# Side-chain replacements in a minibinder against the Grb2 SH2 domain

The site on the SH2 domain of growth factor receptor-bound protein 2 (Grb2) poses a problem of mixed chemistry. Arginines, serines and a lysine gather at one end, while aromatic and aliphatic side chains lie among exposed backbone groups at the other. A binder covering both must make up for the water it displaces from charged and polar atoms while also fitting a nonpolar surface.

All structures and outcomes here are computed predictions, with no affinity measurements behind them.

Target sequence: GGGWYYGRITRADAEKLLSNKHEGAFLIRISESSPGDFSLSVKCPDGVQHFKVLRDAQSKFFLWVVKFNSLNELVEYHRTASVSRSQDVKLRDM

Starting binder sequence: MSIYTAILRELNEMIERVSRLIEEAKKAGASGFTVRQLEEIKEALLEIYSEIYEYEDKDDREALQ

Structure prediction before any mutation:
Amino acid sequence: GGGWYYGRITRADAEKLLSNKHEGAFLIRISESSPGDFSLSVKCPDGVQHFKVLRDAQSKFFLWVVKFNSLNELVEYHRTASVSRSQDVKLRDM
Amino acid sequence: MSIYTAILRELNEMIERVSRLIEEAKKAGASGFTVRQLEEIKEALLEIYSEIYEYEDKDDREALQ
């Protein structure tokens, strides 16, 4: 399942790729401003939104509270749990 | 570690703490007014998080071009 991993593309490129897609369409990209960090870009009802993938002291990945050992696990969890704290947006493949 | 990332981690913690306070207030029978005020604080923190991340996410890319 690497169909959602786009590597080093910009925030603007992610917006172009997702702007005409269904709600929940998403990708993971590498942040240029914080090497080694990932960003999750998602088509939400009000446009494309961007979420920082945070790391803890044990290098686990998370958006908010629940921690994951991998990006794949983070993505799979958020197919059924909203990525947004303000809207109900679940991940769906482009 | 960038200062933006450090700020985002602090904001994440504040947002999660306010989210728990909202749930605690509901369980304790707090008024709709009180719950709404806490929700407005959470919404403001989410706006700040989004603004800070936008600056971090764009900064080095634009500078290099």

The 65-residue minibinder meets the target with two helices. Each round is made from, and compared with, the parent sequence, meaning the best design so far. A variant is carried forward only if it improves on that parent. Where a variant cannot be placed reliably on the target, its new contacts are unknown, and explanations are inferences from the parent's.

## Round 1: N12K

The N12K replacement in helix 1 is predicted to destabilize the complex greatly. Binder Asn12 rests against target Leu54 and Trp64 and hydrogen-bonds to the backbone of Leu63 and Trp64. The lysine variant has no reliable placement, perhaps because a long, charged side chain fits poorly against this largely nonpolar patch.

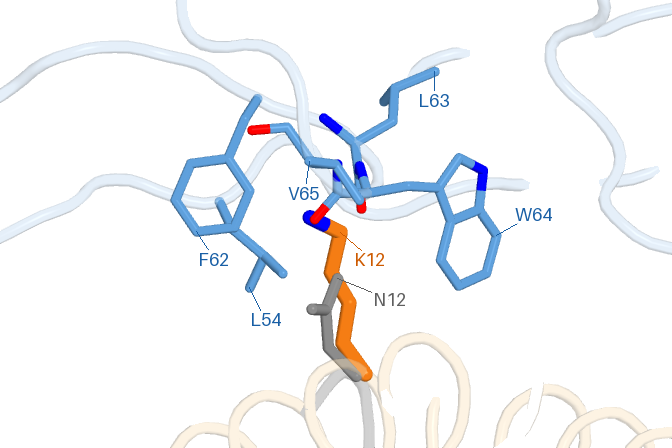
N12K overlaid on the parent pose, with the old side chain gray, the new one orange, and target Leu54, Phe62, Leu63, Trp64 and Val65 blue. Here and below, any dashes link polar atoms that lie close in one sampled model; only those that persist from model to model count as bonds in the text.

## Round 2: N12M

With N12M, predicted binding is much weaker. Methionine could in principle suit target Leu54 and Trp64, yet no dependable binding mode emerges. It drops asparagine's hydrogen bonds and, like lysine, adds length, which suggests that charge alone is not the difficulty.

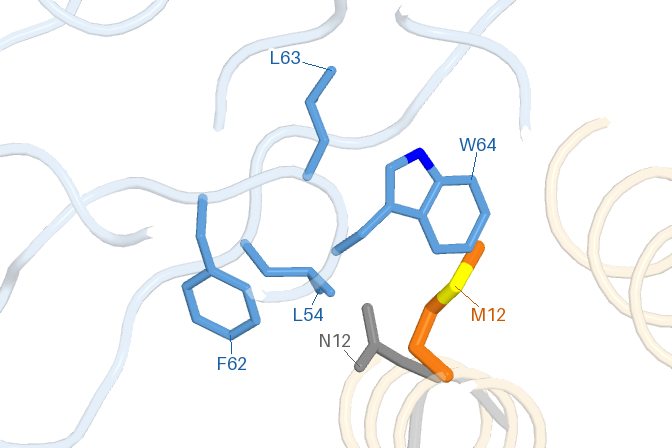
N12M overlaid on the parent pose, beside target Leu54, Phe62, Leu63 and Trp64.

## Round 3: R9Y, N12I and E56N

Together, R9Y, N12I and E56N are predicted to destabilize the complex severely. In the parent, binder Arg9 hydrogen-bonds to the backbone of target Arg55, and binder Glu56 in helix 2 forms a salt bridge with target Lys52. Both charges go, along with the amide at position 12. The variant's position is uncertain, and no single replacement can be blamed.

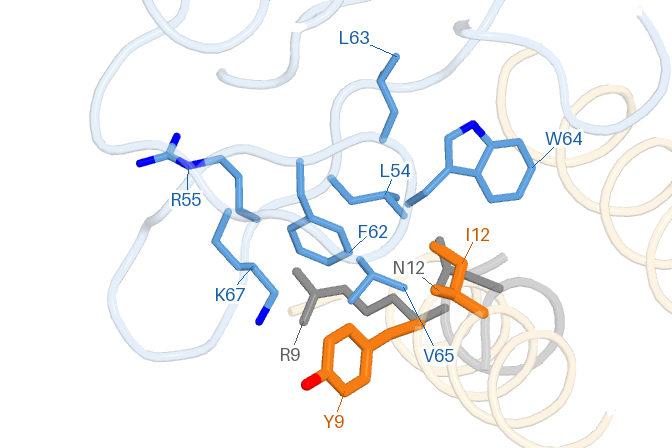
N12I and R9Y near target Leu54, Arg55, Leu63 and Trp64.

## Round 4: L46R

Predicted binding is far weaker after L46R in helix 2. Binder Leu46 lies against target Trp64 and Arg85. The new arginine's contacts are unresolved, but it plausibly trades hydrophobic packing for repulsion from target Arg85.

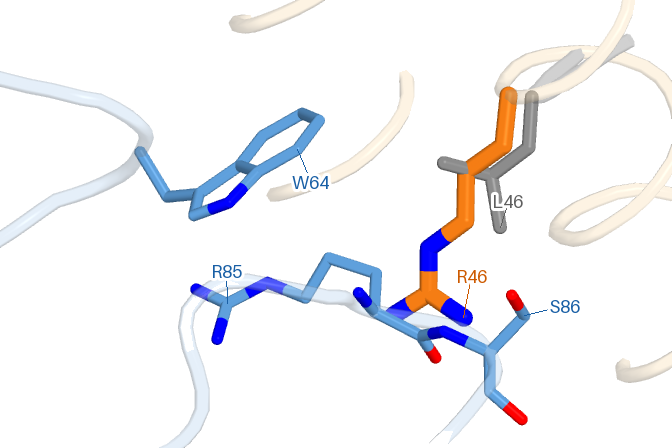
L46R superimposed on the parent pose, with target Trp64, Arg85 and Ser86.

## Round 5: L8V, I15L and Y49R

The combination of L8V, I15L and Y49R makes predicted binding much weaker. Binder Leu8 originally contacts target Lys52, while binder Tyr49 leans on target Trp64 and binder Ile15 only grazes it. No trustworthy pose results. Exchanging an aromatic ring for a cation on this basic surface may be costly, although the two helix 1 replacements could also contribute.

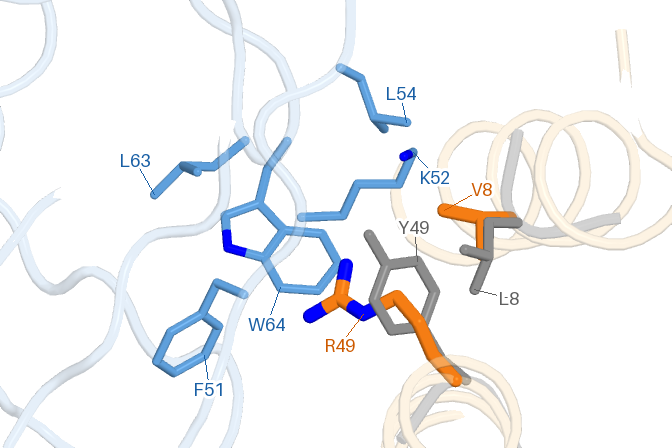
Y49R and L8V on the parent pose, near target Phe51, Lys52, Leu54 and Trp64.

## Round 6: E54W, E56L and R61Y

A large destabilization is predicted for E54W, E56L and R61Y together. Binder Glu54 touches target Arg11 and binder Glu56 pairs with target Lys52, whereas Arg61, in a binder loop, has no lasting target contact. The variant is not confidently placed. Putting hydrophobic groups in place of two acids probably spoils the charge match, though the effects are not separated.

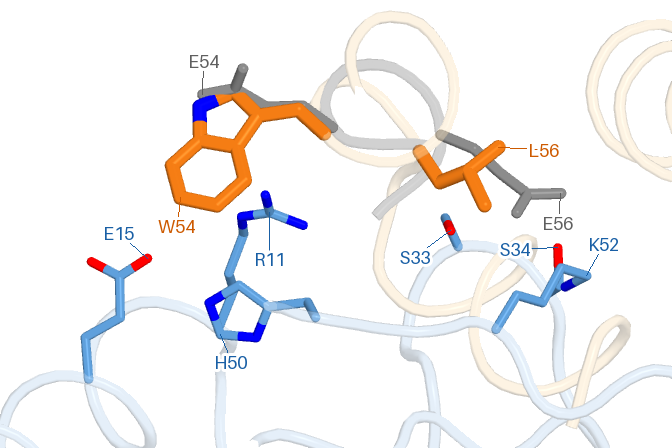
E54W and E56L on the parent pose, with target Arg11, Ser33, Ser34 and Lys52.

## Round 7: E16W

The helix 1 replacement E16W is predicted to destabilize the complex strongly. Binder Glu16 sits against Val65 in a target loop. The variant's geometry is unreliable, but the large, rigid indole may need more room than this loop allows.

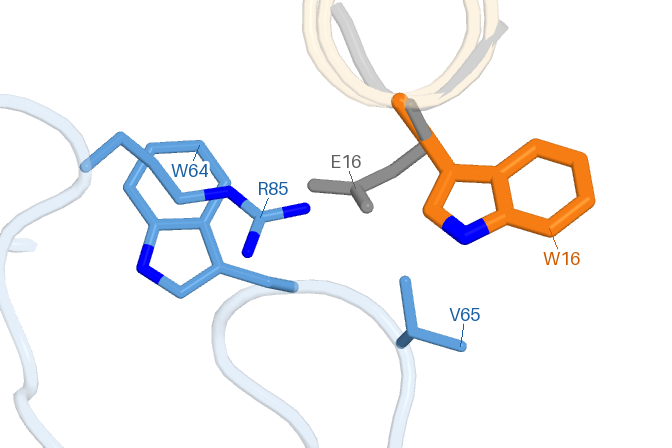
E16W beside target Trp64, Val65 and Arg85.

## Round 8: D57Q, K58E and R61M

With D57Q, K58E and R61M, predicted binding is weaker. Binder Asp57, at the end of helix 2, forms salt bridges with target Arg11 and Arg29, and binder Lys58 also touches that Arg11. Glutamine cannot form an ion pair, and the new acid next door may be poorly positioned to substitute. With three changes and an uncertain pose, this reading is tentative.

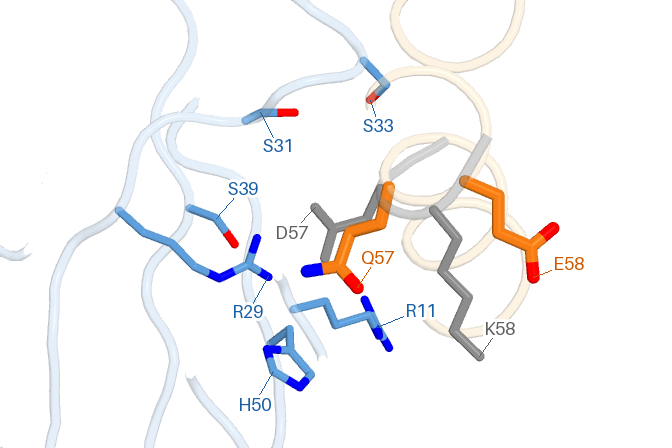
D57Q and K58E overlaid on the parent pose, near target Arg11, Arg29, Ser31 and Ser33.

## Round 9: L46F

On its own, L46F is predicted to destabilize the complex. Phenylalanine keeps the hydrophobic character that leucine brings to target Trp64 and Arg85, but yields no well-defined binding mode. The penalty is smaller than for arginine, suggesting that nonpolar chemistry is more acceptable here but that a flat ring fits poorly.

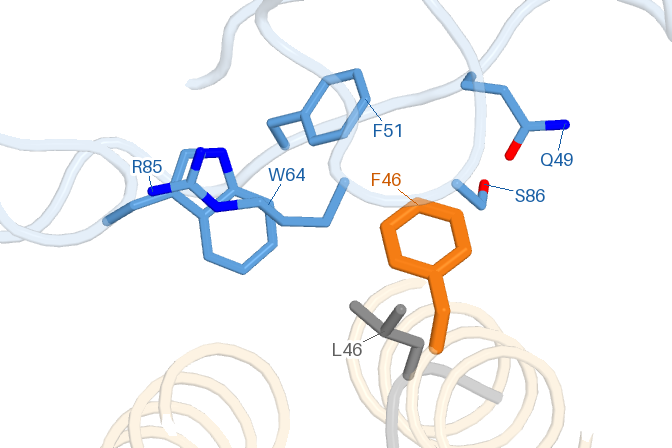
L46F among target Phe51, Trp64, Arg85 and Ser86.

## Round 10: L8N

Predicted binding becomes much weaker with L8N. Leucine in helix 1 lies against target Lys52, whose methylene chain offers some nonpolar surface. A polar amide may cover it less well, and asparagine also favors helices less than leucine does. Without a credible pose, the contacts cannot distinguish these causes.

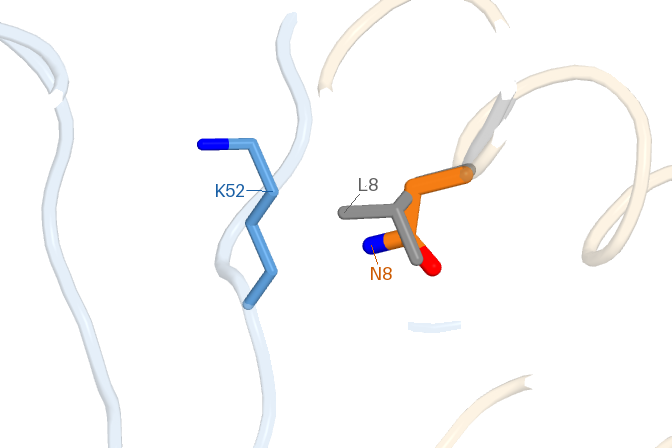
L8N superimposed on the parent pose, next to target Lys52.

## Round 11: Y53Q, K58D and R61F

The set Y53Q, K58D and R61F gives weaker predicted binding. Binder Tyr53 in helix 2 spans the target strand formed by His50, Phe51 and Lys52 and hydrogen-bonds to target Ser39. Glutamine can hydrogen-bond but lacks the broad ring. That loss is a plausible cause, although the variant's contacts are undetermined and two loop residues change with it.

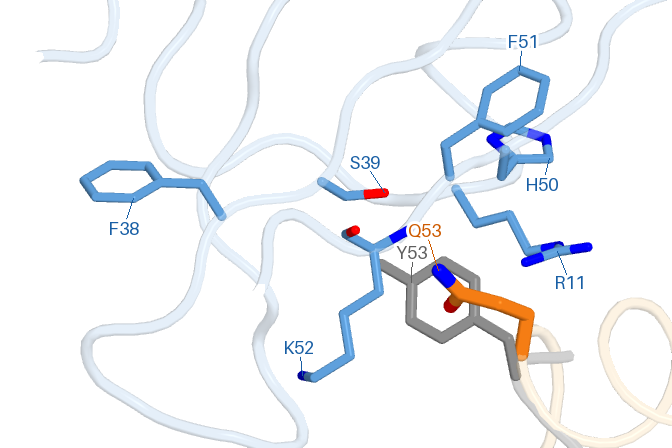
Y53Q on the parent pose, with target Ser39, His50, Phe51 and Lys52.

## Round 12: E16I

After E16I, predicted binding is essentially unchanged. Isoleucine keeps the contact with target Val65 and adds one with target Trp64, while binder Asn12 loses its hydrogen bond to the Trp64 backbone. The gain and loss may offset each other. Position 16 evidently does not require an acid, but the replacement is not carried forward.

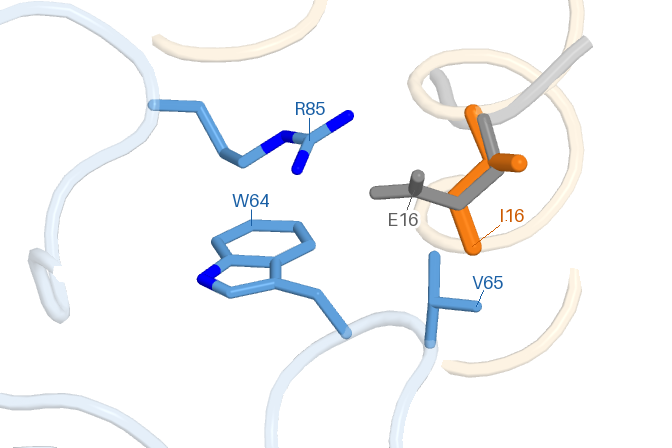
E16I beside target Trp64, Val65 and Arg85.

## Round 13: E56D

The E56D replacement is predicted to destabilize the complex greatly. Besides its salt bridge to target Lys52, binder Glu56 hydrogen-bonds to target Ser34 and, through its own backbone, to target Ser33. Aspartate retains the charge but is one methylene shorter and less favorable in a helix. Reach or local conformation may therefore matter, though the modelled pose is too uncertain to tell.

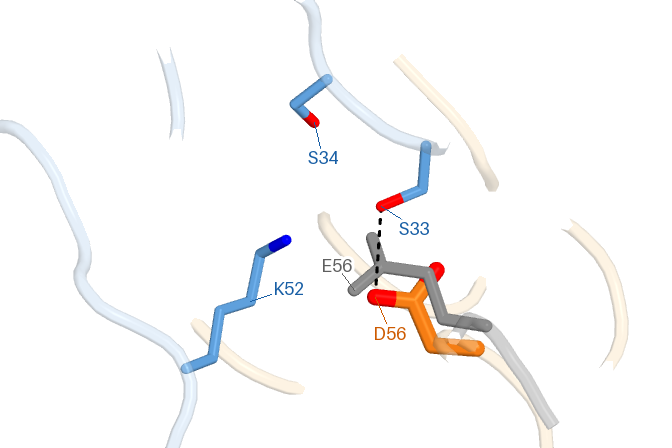
E56D near target Ser33, Ser34 and Lys52.

## Round 14: D57H

With D57H, predicted binding is far weaker. A bulkier, mostly neutral imidazole replaces the carboxylate that pairs with target Arg11 and Arg29, and the binder finds no convincing position. This single replacement supports the inference that the two arginines favor a negative partner at position 57.

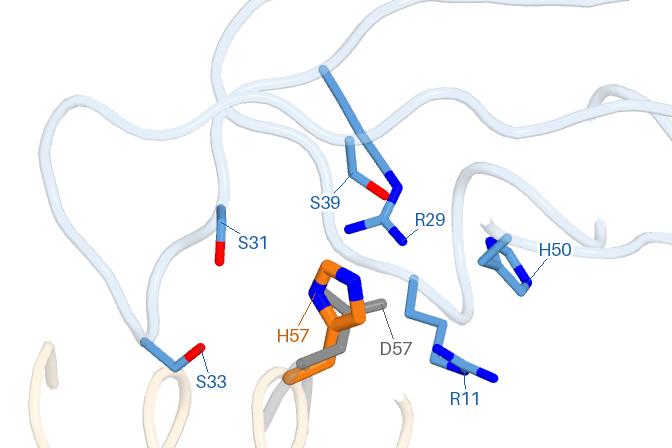
D57H overlaid on the parent pose, among target Arg11, Arg29, Ser31 and Ser39.

## Round 15: Y49L

Much weaker binding is predicted for Y49L. The parent's tyrosine in helix 2 lies against target Trp64, and the leucine variant cannot be placed with confidence. Hydrophobicity alone seems insufficient, so the ring or its hydroxyl probably matters. The starting design remains the parent sequence.

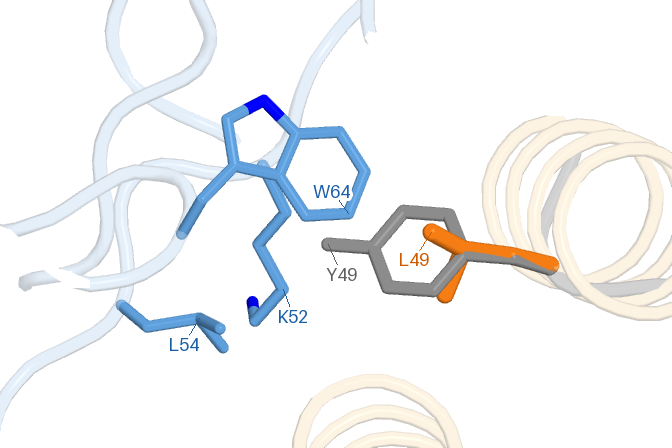
Y49L on the parent pose, beside target Lys52, Leu54 and Trp64.

## Round 16: S50H

The S50H replacement in helix 2 is predicted to stabilize the complex. Binder Ser50 has no persistent target contact. The new histidine reaches target Gln49 and Phe51, hydrogen-bonding to Gln49 and to the backbone of the target's own His50. An imidazole offers both a flat face and polar nitrogens, which appears to suit this strand.

Elsewhere, binder Ile15 and Lys42 come to rest against target Arg85, with Lys42 also hydrogen-bonding to its backbone, while binder Glu56 loses its bond to target Ser34. The S50H variant becomes the parent sequence.

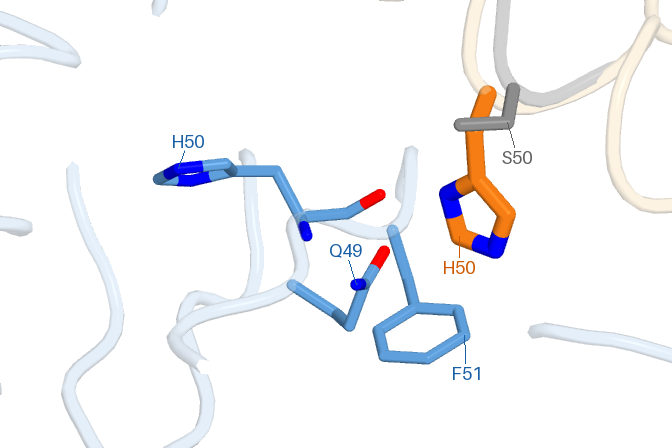
S50H with target Gln49, His50 and Phe51.

## Round 17: L46F, H50Q and Y53N

Relative to the new parent, L46F, H50Q and Y53N make predicted binding much weaker. In that parent, binder Leu46 contacts target Arg85 and Ser86, and binder His50 and Tyr53 together cover the target strand from Gln49 to Lys52. Two amides probably cover it less well than two rings, and L46F was already unfavorable alone. No reliable pose emerges, and the loss cannot be apportioned.

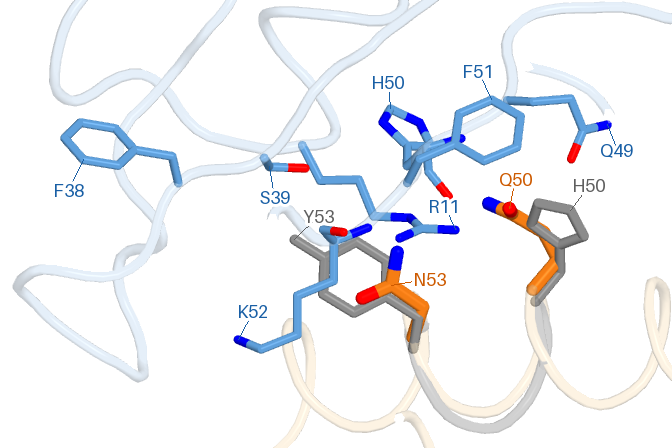
Y53N and H50Q on the parent pose, near target Ser39, Gln49, His50, Phe51 and Lys52.

## Round 18: N12Y, L46R and E54D

Combining N12Y, L46R and E54D is predicted to destabilize the complex severely. Tyrosine brings bulk to the position facing target Leu54 and Trp64, arginine again puts positive charge near target Arg85, and aspartate shortens the acid beside target Arg11. The first two echo earlier unfavorable replacements, but the variant's contacts are unknown and the effect of E54D is not isolated.

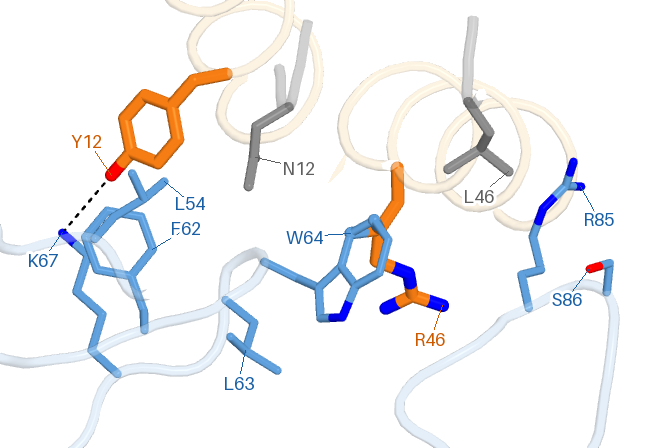
N12Y and L46R near target Leu54, Trp64, Arg85 and Ser86.

## Round 19: N12V, E16N and L46M

Together, N12V, E16N and L46M are predicted to stabilize the complex greatly. Binder Val12 stays against target Leu54 and Trp64 but gives up asparagine's hydrogen bonds to the target backbone, so these are dispensable in this setting. One helical turn away, binder Asn16 now bonds to the backbone of target Trp64. It also keeps the contact with target Val65 and hydrogen-bonds to target Arg85, where the parent's Glu16 forms a salt bridge.

Binder Met46 retains leucine's contacts with target Arg85 and Ser86 and also reaches Trp64, plausibly because its unbranched chain is flexible. Binder Leu8 no longer touches target Lys52. The handover of backbone bonding from position 12 to position 16 suggests cooperation, but no replacement can be credited alone. All three are kept.

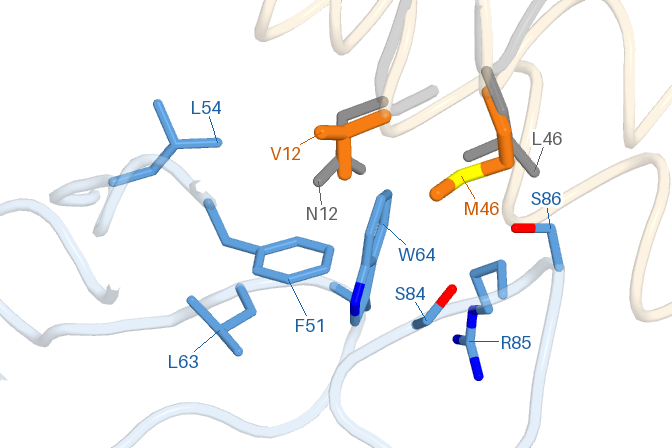
N12V and L46M among target Leu54, Trp64, Arg85 and Ser86.

## The resulting design

The best design overall carries N12V, E16N, L46M and S50H. Its predicted binding is much stronger than that of the starting design, and its interface is modelled with confidence.

Final binder sequence: MSIYTAILRELVEMINRVSRLIEEAKKAGASGFTVRQLEEIKEALMEIYHEIYEYEDKDDREALQ

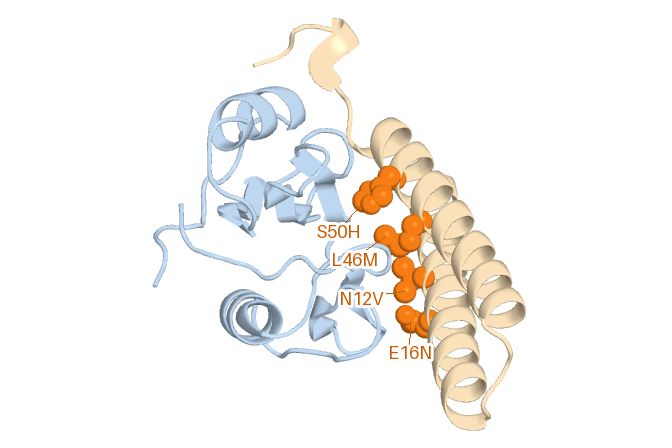
The whole final complex, with the target pale blue, the binder pale orange and side chains that differ from the start as orange spheres.

## What this target wants from a binder

At the basic end of the site, the predictions favor acids: binder Asp57 for target Arg11 and Arg29, and binder Glu56 for target Lys52. Along the target strand from Gln49 to Lys52, they favor rings that can also hydrogen-bond, namely binder Tyr49, His50 and Tyr53. In the final model, Tyr49 touches target Phe51 and Trp64 and bonds to the backbone of target Lys52.

Around target Trp64 and Arg85, the favored combination is a compact valine at binder position 12, an amide at 16 and a flexible, nonpolar methionine at 46, supported only as a set. On the binder, the predictions argue against long side chains at 12, tryptophan at 16, arginine or phenylalanine at 46, asparagine at 8 and histidine at 57. They also disfavor leucine at 49 and aspartate at 56, which suggests that side-chain shape and reach need preserving along with hydrophobicity and charge.